# Two Binder Helices Against an Rrf2-Family Regulator

The target is a transcriptional regulator of the BadM/Rrf2 family from Proteinivoraceae.

Target sequence: MRLTTKGEYGVRALAALAHHYKQGPLTLKEIAQREHLPELYLEQIFRELKKAGIIESIRGPKGGYILAKDPKELTVGDAIRVLEGPIGPVECVIENSSVEGCCTKEDNCITKFVWAKLRDSMTKVLDEIKFEDIVKDIK

Starting binder sequence: DEELFEEAEELIWEIMDEFYSLEEVDDELERQMREINDEFDELYDAFEEIEDGNDDYEEEFERDAKEFLKNARKFRKTLRERKRELERRR

In silico complex, binder last:
Amino acid sequence: MRLTTKGEYGVRALAALAHHYKQGPLTLKEIAQREHLPELYLEQIFRELKKAGIIESIRGPKGGYILAKDPKELTVGDAIRVLEGPIGPVECVIENSSVEGCCTKEDNCITKFVWAKLRDSMTKVLDEIKFEDIVKDIK
Amino acid sequence: DEELFEEAEELIWEIMDEFYSLEEVDDELERQMREINDEFDELYDAFEEIEDGNDDYEEEFERDAKEFLKNARKFRKTLRERKRELERRR
């Protein structure tokens, strides 16, 4: 996994939805304005988040987007996996690293142990942080 | 079809990152970005129909995906030329 602009913007947009949780939907434009994010970029991110069941769209003039999961249960790791893919510092040690061709020398990657420990730490951190925790840190 | 869609997907995200990294954009560049995004949205919808088992979309999808890649690569070149132009001003 490489944390990219996509992942950063996605987490920020989801934090805005978590902050607004149970206060009705937010439109894409409202989220973009609140977080100073590009509206077209968010449109593509939300397509993926909706497909994954993390958010829902509400139709109509008072419509927009809401979280499909309680921010007490939704983790940063959940969002990152949808947007960036399996968690890991390098390809050969991503989560569920049974992927062929990641490292051509399976038993000779001297540094694989180091990267696997980093992956485990990254996974633990991202899965321990709920979106409710982020909202509590926002004033 | 899946491989072609993945290529289109990688390209749209690259283009968005490059577009929004520019210090200045004019109305024409913004219009082009919207067009490329709309083309990708149509491609995405067609691919979802294929994933749902609607084989009628396969030939149209391949044609539209190749056209998208062509247009998107041309736009990416325009973005890179604009970036170099802006860097020369600084």
């Amino acid at each position: 996994m490489r944390l990219t602009t996509k992942g950063e913007y996605g987490v920020r947009a989801l934090a805005a939805l978590a902050h607004h949780y149970k206060q009705g939907p937010l439109t894409l434009k409202e989220i973009a304005q609140r977080e100073h994010l590009p509206e077209l970029y968010l449109e593509q991110i939300f397509r993926e988040l909706k497909k994954a069941g993390i958010i829902e769209s509400i139709r109509g003039p008072k419509g927009g987007y809401i979280l499909a999961k309680d921010p007490k249960e939704l983790t940063v790791g959940d969002a990152i996996r949808v947007l960036e893919g399996p968690i890991g510092p390098v390809e050969c040690v991503i989560e569920n690293s049974s992927v062929e061709g990641c490292c051509t020398k399976e038993d000779n990657c001297i540094t694989k142990f180091v990267w696997a420990k980093l992956r485990d730490s990254m996974t633990k951190v991202l899965d321990e942080i709920k979106f409710e925790d982020i909202v509590k840190d926002i004033k | 079809d899946e491989e072609l869609f993945e290529e289109a997907e990688e390209l749209i995200w690259e283009i968005m990152d490059e577009f929004y990294s520019l210090e200045e954009v004019d109305d024409e560049l913004e219009r082009q970005m919207r067009e490329i995004n709309d083309e990708f949205d149509e491609l995405y919808d067609a691919f979802e129909e294929i994933e749902d088992g609607n084989d009628d979309y396969e030939e149209e999808f391949e044609r539209d995906a190749k056209e998208f890649l062509k247009n998107a690569r041309k736009f990416r070149k325009t973005l890179r030329e604009r970036k170099r132009e802006l860097e020369r001003r600084r």

All structures and binding effects described here are calculated; none has been measured in a laboratory.

## Helix 1 against target Tyr41 and Gln44

Trial 1 combines Trp13Tyr and Asp17Met on binder helix 1 with Asp41Arg on helix 2. The predicted effect is strongly negative, and the parent stays as it was. In the parent, Trp13 packs against target Lys6, Tyr41, Gln44 and Ile45 and hydrogen-bonds to target Glu48. Asp17 hydrogen-bonds to target Tyr41, while Asp41 forms a salt bridge with target Arg47. The model finds no reliable placement for the variant, so its new contacts cannot be read. Arginine at position 41 would probably repel target Arg47, but the trial does not separate the three substitutions.

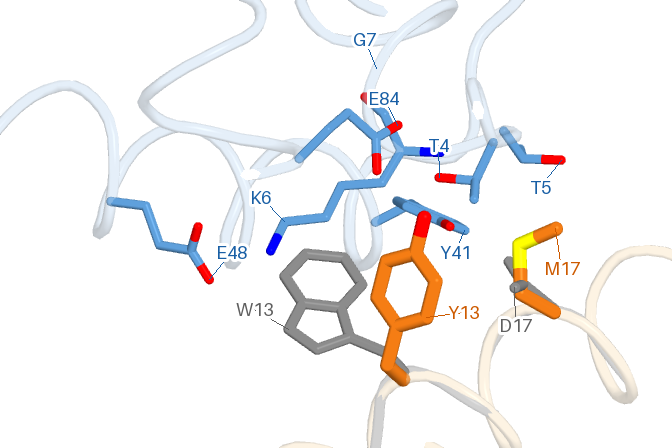
Trp13Tyr and Asp17Met, laid onto the earlier design's pose near target Lys6, Tyr41 and Glu48, with old side chains gray, new ones orange and target residues blue. These views use one predicted model apiece and draw its polar contacts as dashes; the text follows the consensus of the predictions, so the two can differ.

Trial 2 makes one substitution on helix 1, Met16Leu. It is expected to enhance affinity, and leucine is carried into the parent. Both side chains pack against target Leu40, Tyr41 and Gln44, so the direct contacts are unchanged in kind. Nearby, binder Tyr20 gains a hydrogen bond to the backbone of target Leu40, and Asn37 exchanges its hydrogen bond to target Gln44 for one to that same backbone. Leucine keeps the site hydrophobic, which probably matters, though the contacts do not show why it should surpass methionine.

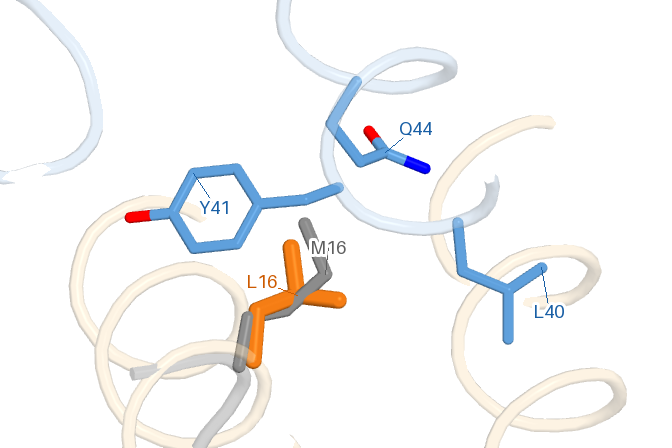
Met16Leu beside target Leu40, Tyr41 and Gln44.

## Helix 2 near target Arg47 and Lys51

Trial 3 joins Asp17Met on helix 1 to Asp41Gln and Tyr44Glu on helix 2. The predicted effect is negative, so the parent is kept. Met17 still packs on target Tyr41 but loses the hydrogen bond made by aspartate. Gln41 gives up the salt bridge with target Arg47; it hydrogen-bonds to target Glu43, and its backbone does so to Arg47. Glu44, replacing a tyrosine that packs on target Arg47, forms salt bridges with target Arg47 and Lys51. Asn37 also shifts its hydrogen bond from the backbone of target Leu40 to Gln44. The new salt bridges evidently do not make up for the rest, and the lost polar contact at position 17 may contribute.

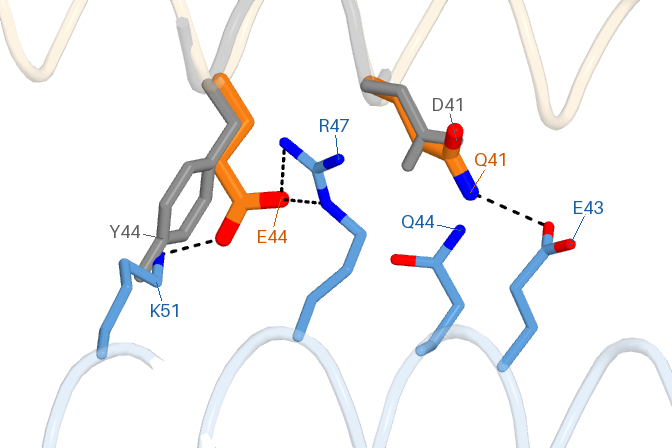
Asp41Gln and Tyr44Glu near target Glu43, Gln44, Arg47 and Lys51.

Trial 4 tests Glu48Asp on helix 2. The predicted effect is neutral, and the parent retains glutamate. Both acids form a salt bridge with target Lys51, and aspartate also packs against it. The preserved negative charge is a likely reason for so little change.

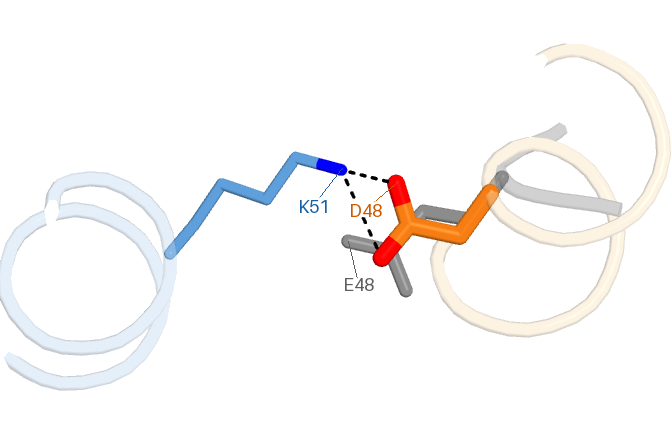
Glu48Asp beside target Lys51.

## The aromatic positions of helix 1

Trial 5 brings together Trp13Val on helix 1 and Phe40His and Asp41Glu on helix 2. The set is expected to reduce affinity greatly, and none of it is kept. Val13 touches only target Lys6, losing tryptophan's packing on target Tyr41, Gln44 and Ile45 and its hydrogen bond to target Glu48. His40 gains hydrogen bonds to target Gln44 and Arg47, where phenylalanine has only marginal contact with Gln44. Glu41 still packs on target Arg47 but loses the salt bridge. Elsewhere, Glu9 gains a hydrogen bond to target Gln44, Asn37 loses its contacts with target Leu40 and Gln44, and Asp45 loses its salt bridge with target Arg47. Valine is probably too small to replace tryptophan's broad surface, though the other substitutions may share the blame.

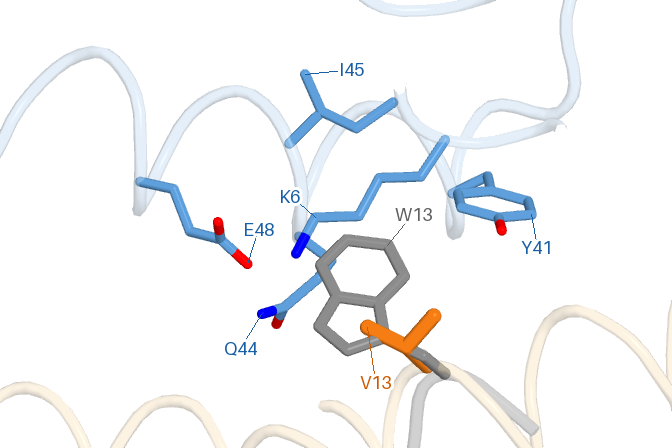
Trp13Val near target Lys6, Tyr41, Gln44, Ile45 and Glu48.

Trial 6 changes only Tyr20Trp, farther along helix 1. The predicted effect is strongly negative, and tyrosine remains in the parent. Tyr20 packs on target Pro38, Leu40 and Tyr41 and hydrogen-bonds to the backbone of Leu40. With tryptophan, the model no longer gives a dependable pose. Tryptophan is larger and lacks tyrosine's hydroxyl; either difference could be responsible.

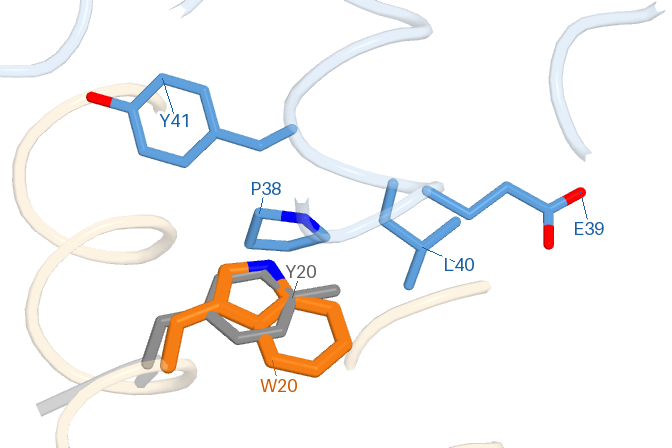
Tyr20Trp near target Pro38, Glu39, Leu40 and Tyr41.

## Around target Leu40 and Gln44

Trial 7 is the single substitution Asn37Tyr on helix 2. The predicted effect is neutral, so asparagine stays. Asn37 hydrogen-bonds to the backbone of target Leu40 and to target Glu43, and packs on Gln44. Tyr37 packs on all three residues and hydrogen-bonds to Gln44 instead. Around it, Met33 loses its packing on target Leu40, Asp41 its hydrogen bond to Gln44, and Asp45 its salt bridge with Arg47. The added aromatic surface may roughly offset these losses.

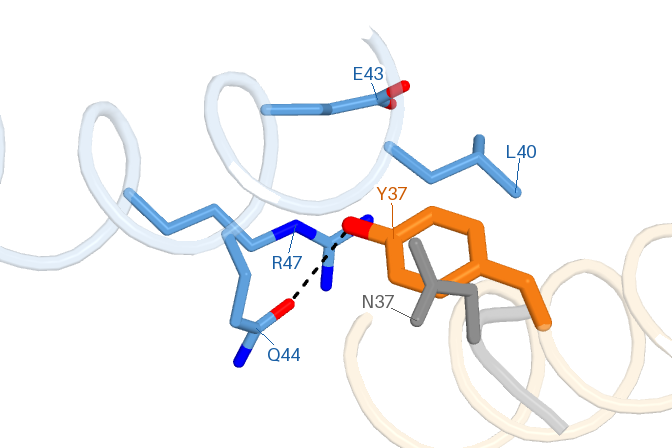
Asn37Tyr near target Leu40, Glu43, Gln44 and Arg47.

Trial 8 combines Glu9Met and Tyr20Arg on helix 1 with Glu48Val on helix 2. The predicted effect is strongly negative, and the parent is unchanged. Met9 removes a negative charge close to target Glu48 and packs on that residue. Arg20 hydrogen-bonds to target Thr5 and packs on Thr5, Tyr9, Pro38 and Tyr41, but loses both contacts with Leu40. Val48 still packs on target Lys51, without the salt bridge. Losing an aromatic ring at position 20 and a charge at position 48 are both plausible causes, which this trial cannot separate.

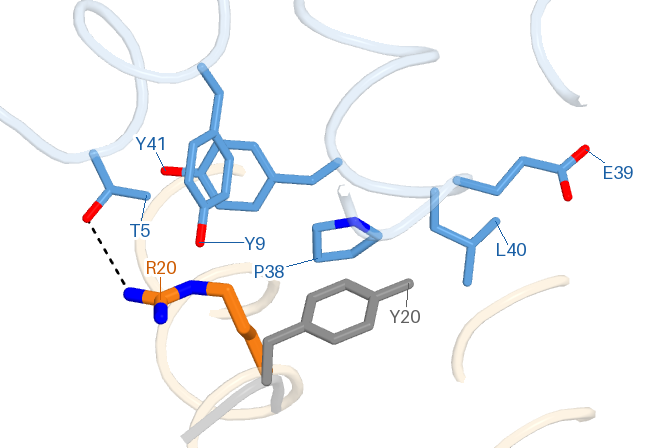
Tyr20Arg near target Thr5, Tyr9, Pro38, Leu40 and Tyr41.

Trial 9 pairs Trp13Tyr on helix 1 with Tyr44Asp on helix 2 and Leu79Val on helix 3. Together they are expected to enhance affinity, and all three enter the parent. Tyr13 keeps packing on target Lys6, Tyr41 and Gln44, adds Glu48 and gives up Ile45. It retains the hydrogen bond to target Glu48 and gains one to the backbone of Gln44. Asp44 still packs on target Arg47 and now forms salt bridges with Arg47 and Lys51. Position 79 has no steady target contact before or after. The new opposite-charge pairs may help, but credit belongs to the set.

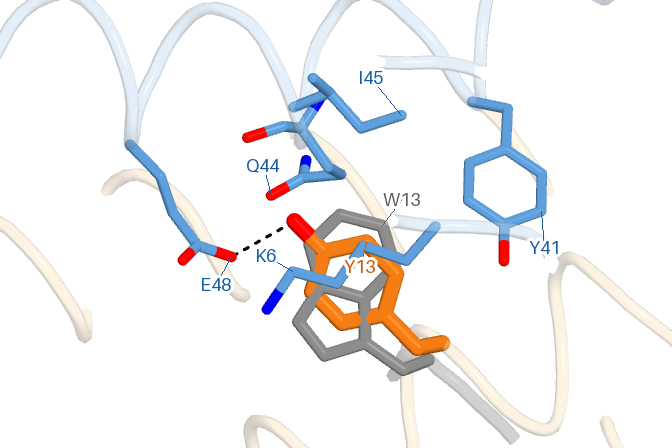
Trp13Tyr near target Lys6, Tyr41, Gln44, Ile45 and Glu48.

Trial 10 returns to position 37 with Asn37Phe alone. The predicted effect is negative, and asparagine is retained. Phe37 packs on target Leu40, Glu43, Gln44 and Arg47 but loses both of asparagine's hydrogen bonds. Binder Tyr20 and Asp41 also lose hydrogen bonds, to the backbone of target Leu40 and to Gln44 respectively, and Met33 no longer packs on Leu40. Unlike asparagine or tyrosine, phenylalanine has no polar group in its side chain, a likely disadvantage here.

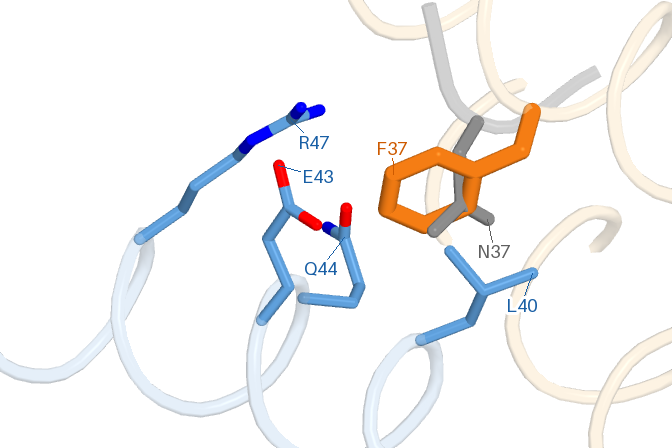
Asn37Phe near target Leu40, Glu43, Gln44 and Arg47.

Trial 11 places Asn37Phe alongside Asp26Thr, in a binder loop, and Asp41Val on helix 2. The predicted effect is neutral, leaving the parent as it was. Position 26 has no steady contact with the target in either version. Phe37 again exchanges hydrogen bonds for packing, and Val41 keeps only its packing on target Arg47. The Tyr20 hydrogen bond and the Met33 packing at target Leu40 are lost again. The contacts do not explain why phenylalanine costs less in this company than alone.

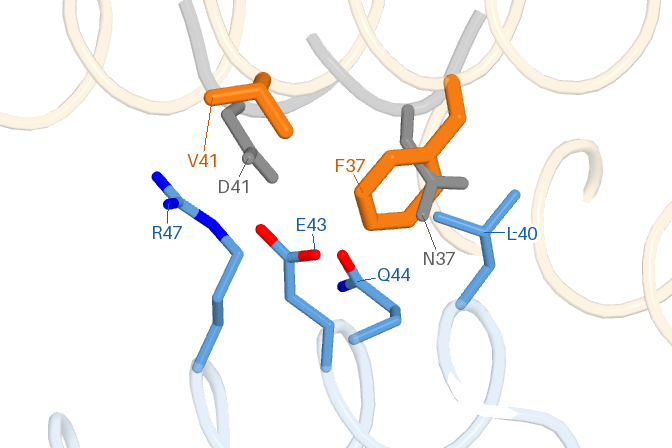
Asn37Phe and Asp41Val near target Leu40, Glu43, Gln44 and Arg47.

## Helix 1 and its hydrophobic contact

Trial 12 introduces Leu16Arg on helix 1 and Glu30Met and Asp44Met on helix 2. The predicted effect is strongly negative, and the parent keeps its original residues. The binder adopts a different pose. Arg16 now hydrogen-bonds to the backbone of target Arg59 and Pro61 and packs on Lys62, far from leucine's former partners. Met30 packs on target Tyr21, and Met44 on Arg59, with its salt bridges gone. A charged side chain is probably a poor substitute for leucine at a hydrophobic contact, but the other changes may also matter.

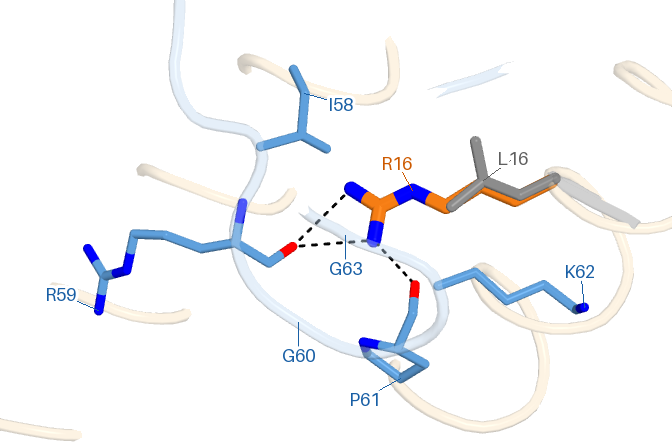
Leu16Arg near target Arg59, Pro61 and Lys62, with the old binder laid onto the new pose.

Trial 13 combines Tyr13Asn and Asp17His on helix 1 with Asn37Ser on helix 2. It is expected to reduce affinity greatly, and the parent does not change. No trustworthy pose emerges, so only the parent's contacts can be discussed: Tyr13 packing across several target residues, Asp17 bonding to Tyr41, and Asn37 reaching Leu40 and Glu43. Asparagine lacks an aromatic ring, a plausible weakness at position 13, though the three effects remain entangled.

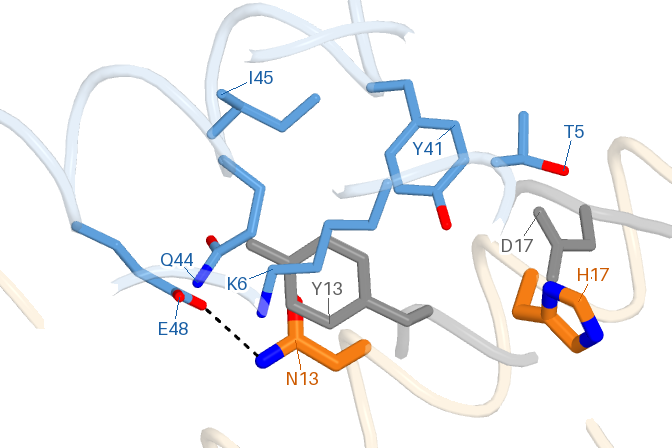
Tyr13Asn and Asp17His near target Lys6, Tyr41, Gln44 and Glu48.

Trial 14 makes the substitution Glu6Asp on helix 1. The predicted effect is neutral, and glutamate stays. Neither residue has a steady target contact, and the charge is the same, so a small effect is unsurprising.

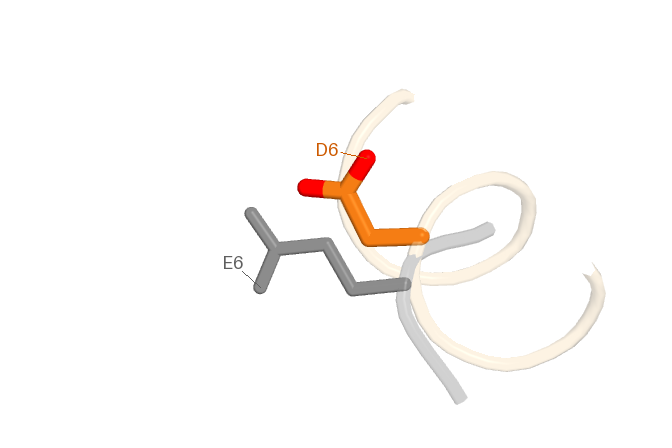
Glu6Asp, with no target residue close enough to be drawn.

Trial 15 joins Leu16Ala and Tyr20Phe on helix 1 to Asp41Ser on helix 2. The predicted effect is strongly negative, and the parent is kept. Again the model offers no reliable arrangement. Alanine has much less hydrophobic surface than leucine, and phenylalanine cannot make the hydrogen bond of Tyr20 to the backbone of target Leu40. Either may contribute; neither is isolated.

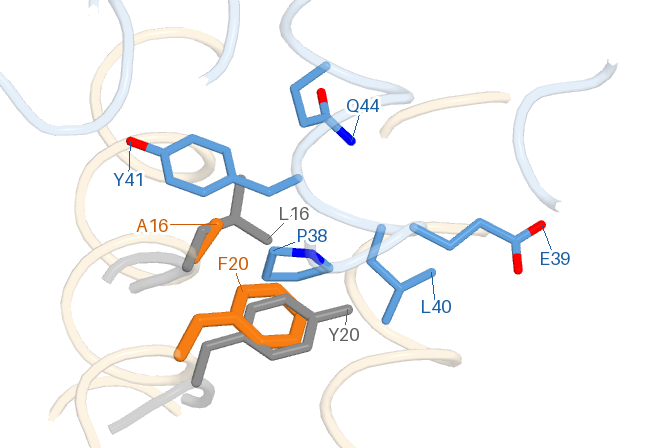
Leu16Ala and Tyr20Phe near target Pro38, Leu40, Tyr41 and Gln44.

## Helix 2 and the target's basic residues

Trial 16 tests Asp41Val by itself. The predicted effect is neutral, so aspartate remains. Valine packs on target Arg47 but loses the salt bridge, the backbone hydrogen bond to Arg47 and the hydrogen bond to Gln44. Asp44 also pairs with target Arg47 in the parent, which may explain why the loss is tolerated.

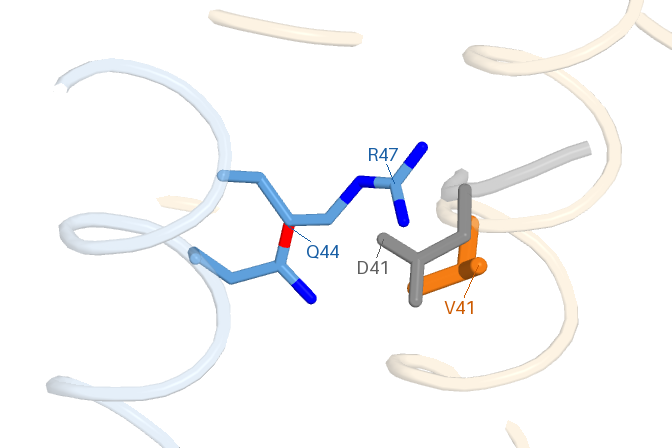
Asp41Val near target Gln44 and Arg47.

Trial 17 combines Phe5His on helix 1 with Leu43Ala and Glu48Asp on helix 2. The set is expected to enhance affinity, and all three substitutions join the parent. Positions 5 and 43 have no steady target contact before or after. Asp48 keeps both the packing and the salt bridge with target Lys51, while the backbone hydrogen bond from Asp41 to target Arg47 disappears. These contacts do not account for the gain in the prediction.

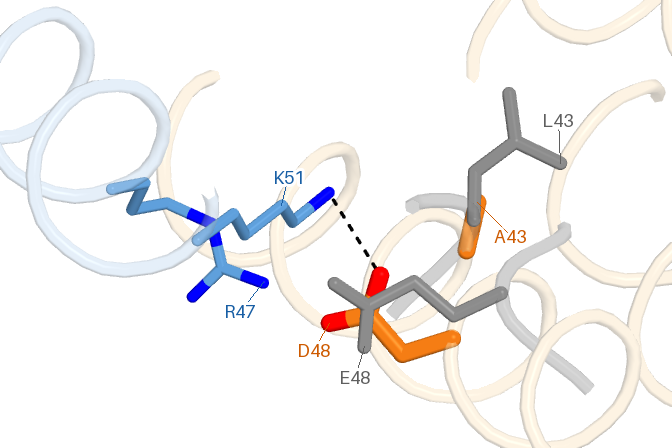
Leu43Ala and Glu48Asp near target Arg47 and Lys51.

## The whole interface

The best design is the parent after trial 17, carrying Phe5His, Trp13Tyr, Met16Leu, Leu43Ala, Tyr44Asp, Glu48Asp and Leu79Val. Its predicted improvement over the starting binder is large.

Final binder sequence: DEELHEEAEELIYEILDEFYSLEEVDDELERQMREINDEFDEADDAFDEIEDGNDDYEEEFERDAKEFLKNARKFRKTVRERKRELERRR

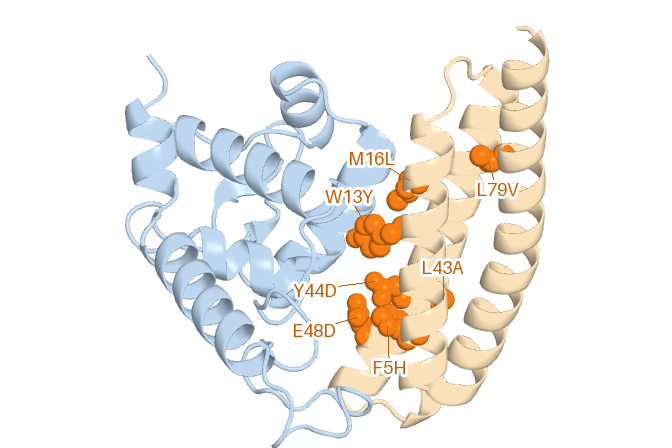
The whole final complex, with the target pale blue, the binder pale orange and side chains that differ from the start shown as orange spheres.

## What this target wants from a binder

The predictions favor a helix 1 that presents an aromatic residue with a polar group at position 13, leucine at 16, aspartate at 17 and tyrosine at 20. These meet the target surface around Leu40, Tyr41 and Gln44. The evidence is clearest for leucine over methionine at 16 and for tyrosine over tryptophan at 20, each tested alone. Small or nonaromatic residues at 13, alanine or arginine at 16, and replacements of Asp17 appear only in losing combinations, so caution about them is sensible but not proven.

On helix 2, the predictions favor acidic residues facing target Arg47 and Lys51. Either acid serves at position 48. Aspartate at 44 belongs to a favorable set, though glutamate there appears in an unfavorable one. Position 41 is more forgiving: valine alone is neutral, so its salt bridge seems dispensable, while arginine carries an obvious risk of repulsion. At position 37, asparagine or tyrosine is a safer choice than phenylalanine, whose predicted cost depends on its neighbors.

Above all, the predictions advise against giving up the shared hydrophobic and polar contacts of helix 1 for a few new hydrogen bonds elsewhere.